The target is a T9SS type A sorting domain-containing protein from a Chitinophagaceae bacterium. The site is mostly loop: N65, F66, I67 and N69 in one stretch, D87, F89 and R90 in another. Beside them lie strand residues G91, V92 and Q112, and helical S11 and T15.

Here is the target's sequence: MKKLYFILIFSVGITFTNFAQTKSPATAGDPIVKPVKFYPNPATTVINFDLQQVLNKSYVFQVYNFIGNKVFELKSPSSKFSINLQDFFRGVYIYQIRDITNGKIIVSGKFQVVK

And here is our starting design, a 94-residue minibinder that meets the site with its second and third helices: DIEYLEKQFKEAEKLFKEFMKEMEKRGGKDGDESDERELRYLKETMKKLRERLEEIKSADEEERQMLMIKFLKMVAELIELIREAIEELEERDD

Here is the predicted structure of the unmutated complex.
Amino acid sequence: MKKLYFILIFSVGITFTNFAQTKSPATAGDPIVKPVKFYPNPATTVINFDLQQVLNKSYVFQVYNFIGNKVFELKSPSSKFSINLQDFFRGVYIYQIRDITNGKIIVSGKFQVVK
Amino acid sequence: DIEYLEKQFKEAEKLFKEFMKEMEKRGGKDGDESDERELRYLKETMKKLRERLEEIKSADEEERQMLMIKFLKMVAELIELIREAIEELEERDD
């Protein structure tokens, strides 16, 4: 009973209620990091990204599946771009913008692919 | 507890076997490359998670707890993906 309640609630409910939109934190002393816009979410065949940020040639945009395998990469992304999702499987994905000179994650977030 | 992790992974294996049975009932008729790609993806994903489970068994106590939490989240997602894949096949009309 308790195990089943824990699994059912957190596997289903956490996906929606705990989706408090993992927004990029703004920290004191840094340039203000604007939220990344992406739509639609859930996505089916295409997802659009608007990074809303000052871009650096050292930045890379990366997408990982739920087990941590990298499935997409775009070096020096433009501020707006689209990803074709026809070859993506259903599931949750994590995107990151990373500075390759120091390995820091500038911003990250989650999106979902449905079929 | 390692036993609990193995139990959850075994549930995923059981569901994957059900998915393969549904694919056999329909796969020869549909012949869909997309379905075969999904089968390979889920099989490869299960192989990766089995490797992670073995890493947890040999991990230090300090690392083990974090690895176990991550593993449970990944297995829960895998189970959900397999259930959705089965449901899609069951709802598909020829």

Every structure and every change in binding you will hear about is computed, not measured. At each step, we compare a variant with the baseline, the best design so far.

## Step 1: Y41F and E88Q

Swap in Y41F and E88Q, and the binder is predicted to end up far weaker. In the baseline, Y41 on helix 2 hydrogen-bonds to target N65 and rests against F89, while E88 on helix 3 forms a salt bridge with target R90. Phenylalanine lacks the hydroxyl and glutamine lacks the charge, so either could be responsible. The variant cannot be placed reliably on the target, and we keep the baseline.

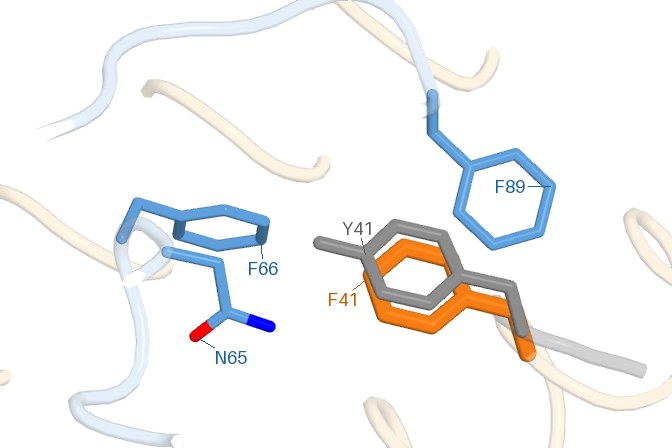
Y41F near target N65, F66 and F89, with the old side chain gray, the new one orange and target residues blue. These views use one predicted model apiece and draw its polar contacts as dashes; the text counts only contacts that most of the models share.

## Step 2: R37N, L78M and E88Q

With R37N, L78M and E88Q, the modelled grip is far looser, and no dependable pose emerges. Binder R37 normally hydrogen-bonds to the backbone of target D87 and lies along F89, a reach asparagine probably cannot match. Binder L78 touches target F66, and position 88 again loses its charge. We cannot divide the blame, and we drop all three.

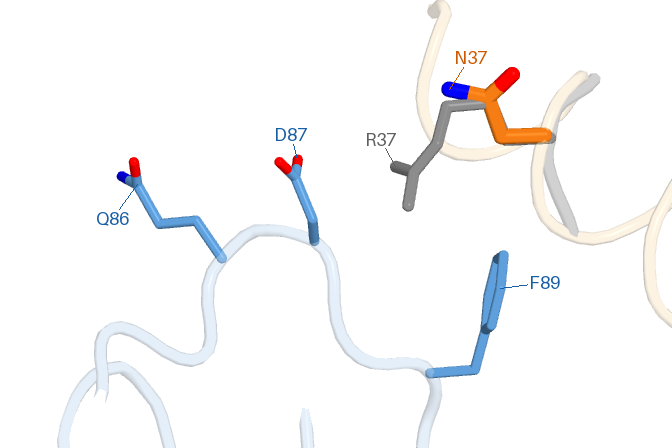
R37N, laid onto the baseline pose, near target Q86, D87 and F89.

## Step 3: E80R

Looking at E80R, the predicted verdict is favorable. The glutamate, on helix 3, has no lasting contact with the target, whereas the arginine brushes target G91, V92 and Q112. Its longer reach or reversed charge may help, though such light contact is a thin explanation. E80R joins the baseline.

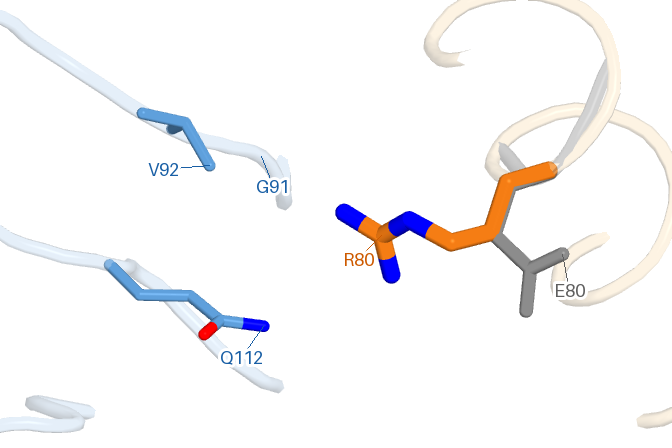
E80R with target G91, V92 and Q112.

## Step 4: D1G and E88F

The variant with D1G and E88F shows sharply reduced binding in the prediction, with no trustworthy pose. D1 sits at the binder's tip, without a steady target partner. The likelier culprit is E88F, since a phenyl ring cannot replace a salt bridge to target R90. Neither mutation stays.

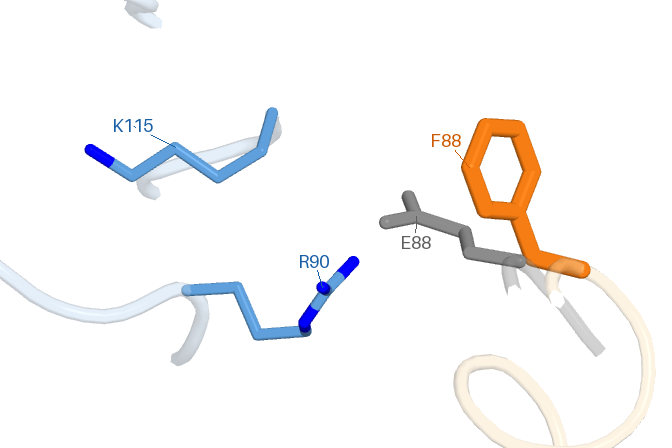
E88F, laid onto the baseline pose, near target R90 and K115.

## Step 5: Y4L, L81I and E88Q

With Y4L, L81I and E88Q, affinity is expected to fall steeply, and the pose is again uncertain. Binder Y4, on helix 1, is outside the interface, while L81 lies against target F66, R90 and G91. Notice the recurring feature, the missing acid at position 88. That is suggestive, although other mutations always accompany it. The baseline stands.

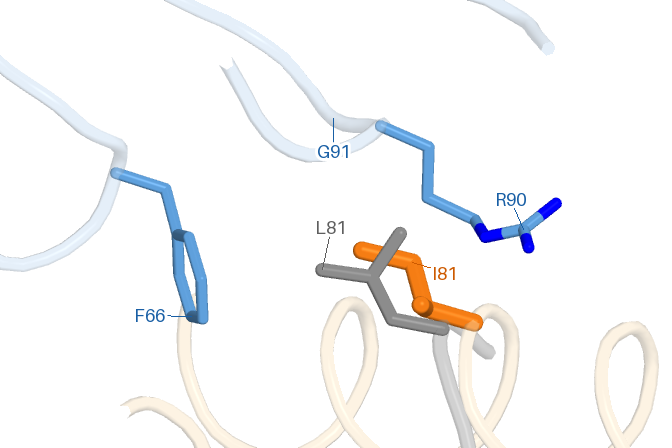
L81I, laid onto the baseline pose, near target F66, R90 and G91.

## Step 6: T45V and L81I

For T45V with L81I, the computed effect on binding is favorable. Both binder positions keep their target partners: F66 and I67 for 45, and F66, R90 and G91 for 81. Valine replaces threonine's hydroxyl with a methyl group, which plausibly suits this greasy patch, but the gain belongs to the pair, and we carry both forward. Since isoleucine is tolerated here, it probably was not the problem in step 5.

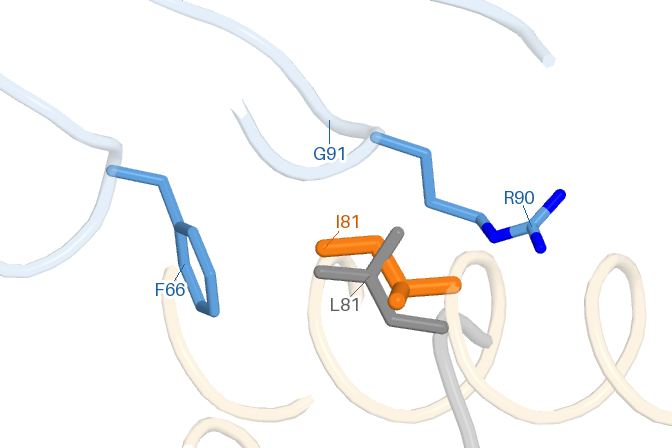
L81I with target F66, R90 and G91.

## Step 7: L78M

Swap in L78M alone, and we get a far weaker predicted binder. Methionine still touches target F66, as leucine does, but the surroundings shift. Binder E38 loses its salt bridge to R90 and I81 leaves G91, while R37 gains a salt bridge to D87, and L42 and I81 reach F89. These trades do not clearly explain so large a loss; perhaps branched leucine seats F66 better than a flexible chain can. We keep L78.

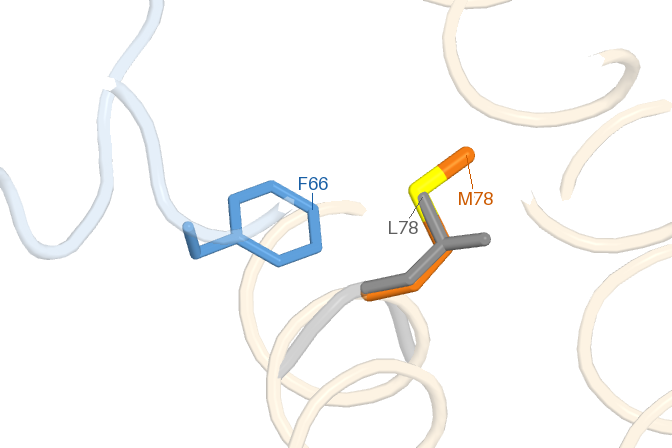
L78M with target F66.

## Step 8: R52F and E88Q

The grip with R52F and E88Q is modelled as far looser, with no reliable placement. Binder R52, on helix 2, lies against target I67 and hydrogen-bonds to its backbone. A phenyl ring cannot make that bond, and Q88 gives up the charge pairing with R90. Either loss could matter, and both mutations are discarded.

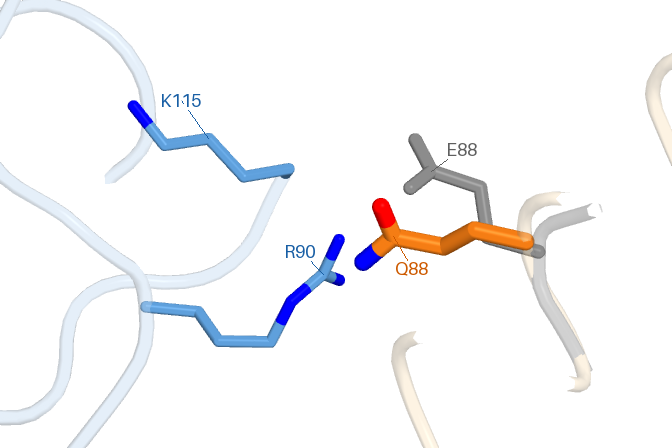
E88Q, laid onto the baseline pose, near target R90 and K115.

## Step 9: E38D

Looking at E38D, the computed verdict is about neutral. The shorter acid, on helix 2, still touches target F89 but loses the salt bridge to R90. Meanwhile, binder R37 pairs with D87, L42 reaches F89 and I81 leaves G91. So this bridge to R90 seems dispensable, perhaps because other contacts compensate, and its loss alone is unlikely to explain step 7. The baseline keeps E38.

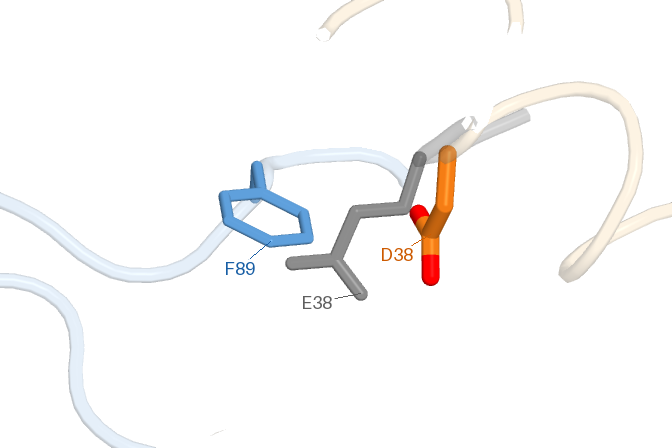
E38D with target F89.

## Step 10: Y41K and E77Y

The Y41K and E77Y variant shows greatly reduced predicted binding and no credible pose. Lysine removes the binder's ring beside target F89. E77, on helix 3, touches target F66 and V92 and hydrogen-bonds to the V92 backbone, an arrangement bulky tyrosine is unlikely to reproduce. We cannot separate the two effects, and we keep neither mutation.

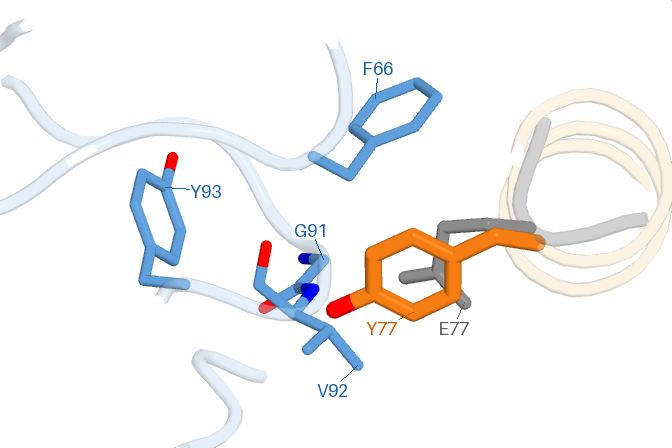
E77Y, laid onto the baseline pose, near target F66, G91, V92 and Y93.

## Step 11: Y41Q, E77L and E84R

Given Y41Q, E77L and E84R, affinity is expected to drop a long way, and the pose is unresolved. Glutamine at binder position 41 can hydrogen-bond but offers target F89 no ring. Leucine at 77 cannot bond to the V92 backbone. E84 only grazes target R90 and Q112, but an arginine there might repel R90. All three are set aside.

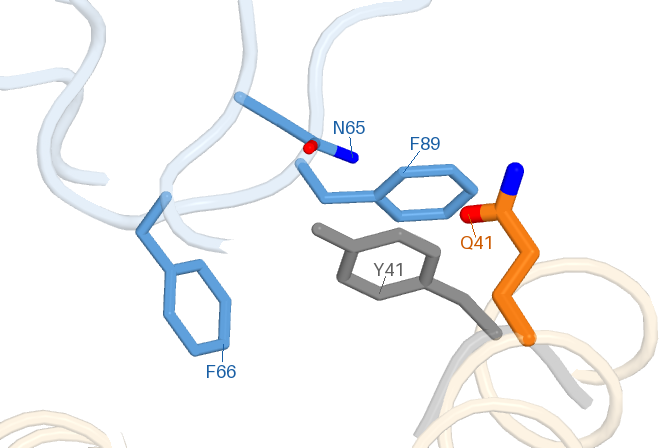
Y41Q, laid onto the baseline pose, near target N65, F66 and F89.

## Step 12: E18R, K70E and E88D

For E18R, K70E and E88D together, the predicted effect is favorable. Binder position 18, on helix 1, stays clear of the target. Position 70, on helix 3, goes from no steady contact to a light touch on target S11. And D88 keeps the salt bridge with R90, which fits the idea that charge matters there more than length. No single mutation can claim the gain, and all three enter the baseline.

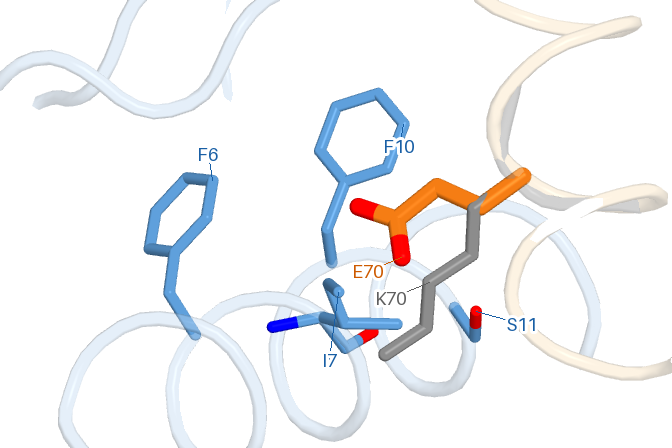
K70E near target F6, I7, F10 and S11.

## Step 13: E62G and K73M

Swap in E62G and K73M, and the binder is predicted to bind much like the baseline. Position 62 is in a binder loop, off the interface. On helix 3, K73 only skims target T15, whereas methionine settles against F10 and I14, and binder M66 picks up target I7. These extra hydrophobic contacts bring no clear benefit, so we leave the baseline alone.

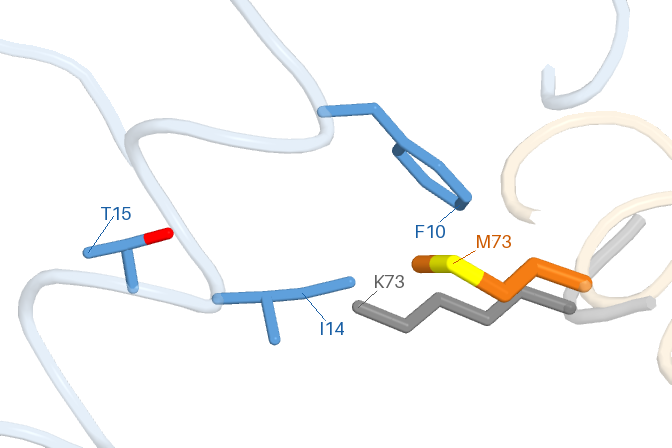
K73M with target F10, I14 and T15.

## Step 14: E70V and L78E

With E70V and L78E, the computed grip is far looser. Binder V70 makes fuller contact with target S11, and E78 still touches F66. But binder L49 and M74 both lose I67, and I81 loses F66. A charge beside that hydrophobic patch is the likely cause, given how sensitive position 78 is in step 7. Neither mutation is kept.

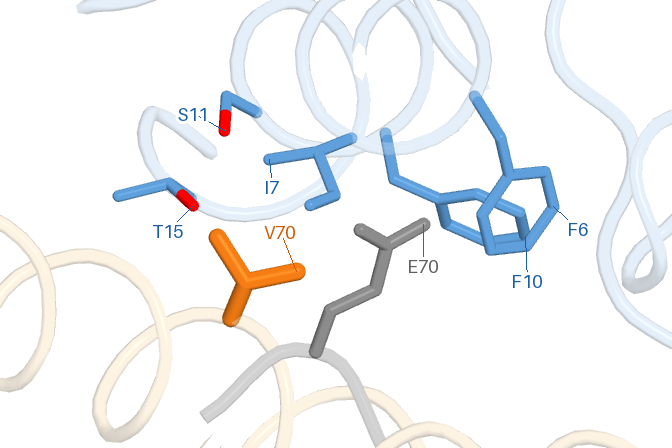
E70V near target F6, I7, F10, S11 and T15.

## Step 15: K21R and K73M

Looking at K21R and K73M, the predicted verdict is roughly neutral. Binder position 21, on helix 1, stays positive and outside the interface. M73 gives up lysine's faint touch on target T15 and this time finds no steady partner, so its contacts in step 13 look unreliable. The baseline stays.

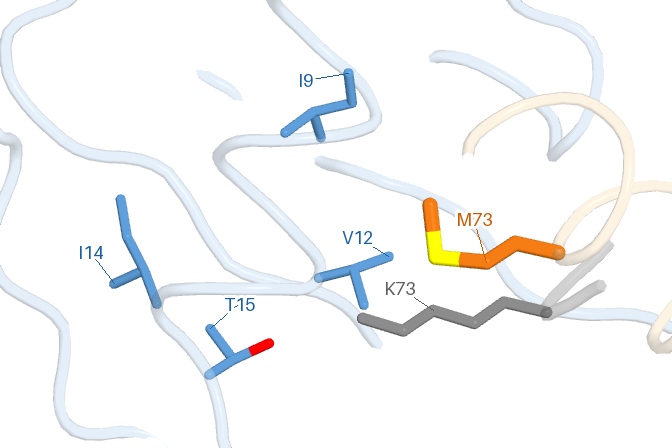
K73M near target I9, V12, I14 and T15.

## Step 16: L67M and E77K

The L67M and E77K variant shows much poorer binding in the model, with no convincing pose. Binder L67, on helix 3, has no steady target contact, so suspicion falls on E77K. Lysine cannot accept a hydrogen bond from the backbone of target V92, as glutamate can. We retain both original residues.

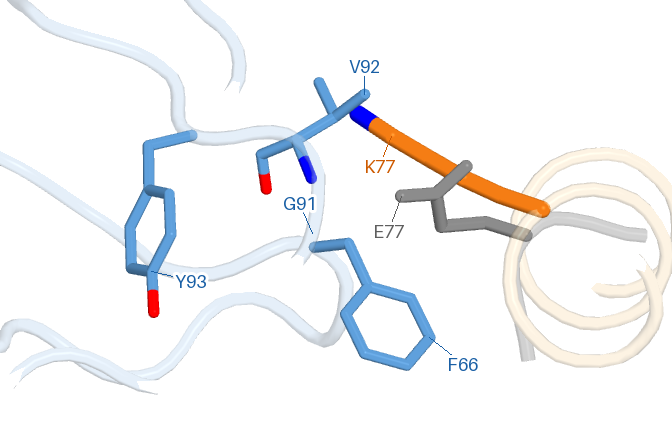
E77K, laid onto the baseline pose, near target F66, G91, V92 and Y93.

## Step 17: E13Q, K47R and I82L

With E13Q, K47R and I82L, affinity is expected to stay about where it is. These positions, one on each binder helix, have no steady target contact before or after. Binder K48 and L49 do slip off target I67, apparently at little cost. We take none of the three forward.

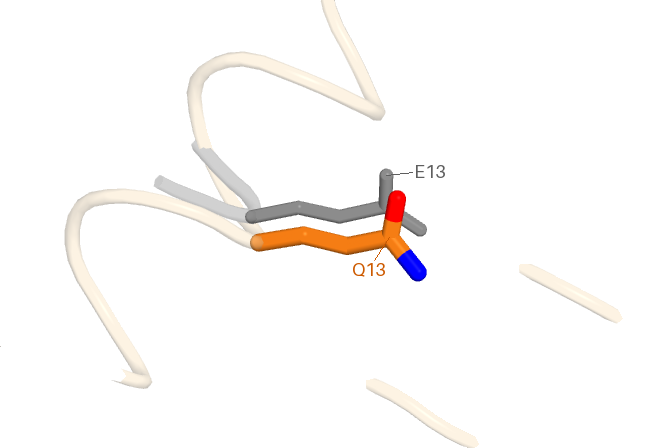
E13Q, with no target residue close enough to draw.

## What this target wants

The best design overall comes from step 12. It carries E18R, T45V, K70E, E80R, L81I and E88D, has a confidently modelled interface, and is predicted to bind far better than the start.

Here is its sequence: DIEYLEKQFKEAEKLFKRFMKEMEKRGGKDGDESDERELRYLKEVMKKLRERLEEIKSADEEERQMLMIEFLKMVAELIRIIREAIEDLEERDD

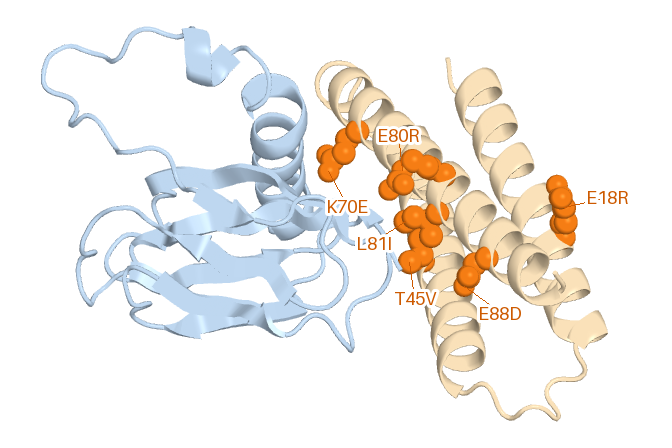
The final complex, with the target pale blue, the binder pale orange and side chains that differ from the start as orange spheres.

The predictions favor a hydrophobic center over target F66 and I67, supplied by binder V45, L49, M74, L78 and I81. Leucine at 78 has the most direct support, since even methionine there is costly.

Around that center, they favor polar anchors: an acid at binder position 88 for target R90, glutamate at 77 for the V92 backbone, and tyrosine at 41 for N65 and F89. The case for each rests on combined mutations, as it does for R37 and R52, which bond to the backbones of target D87 and I67. At the rim, arginine is preferred to glutamate at 80, and either acid serves at 38.

So the predictions advise against removing the charge at 88, replacing Y41 or E77, or disturbing L78. They also offer little reward for chasing hydrophobic contacts along the target's N-terminal helix.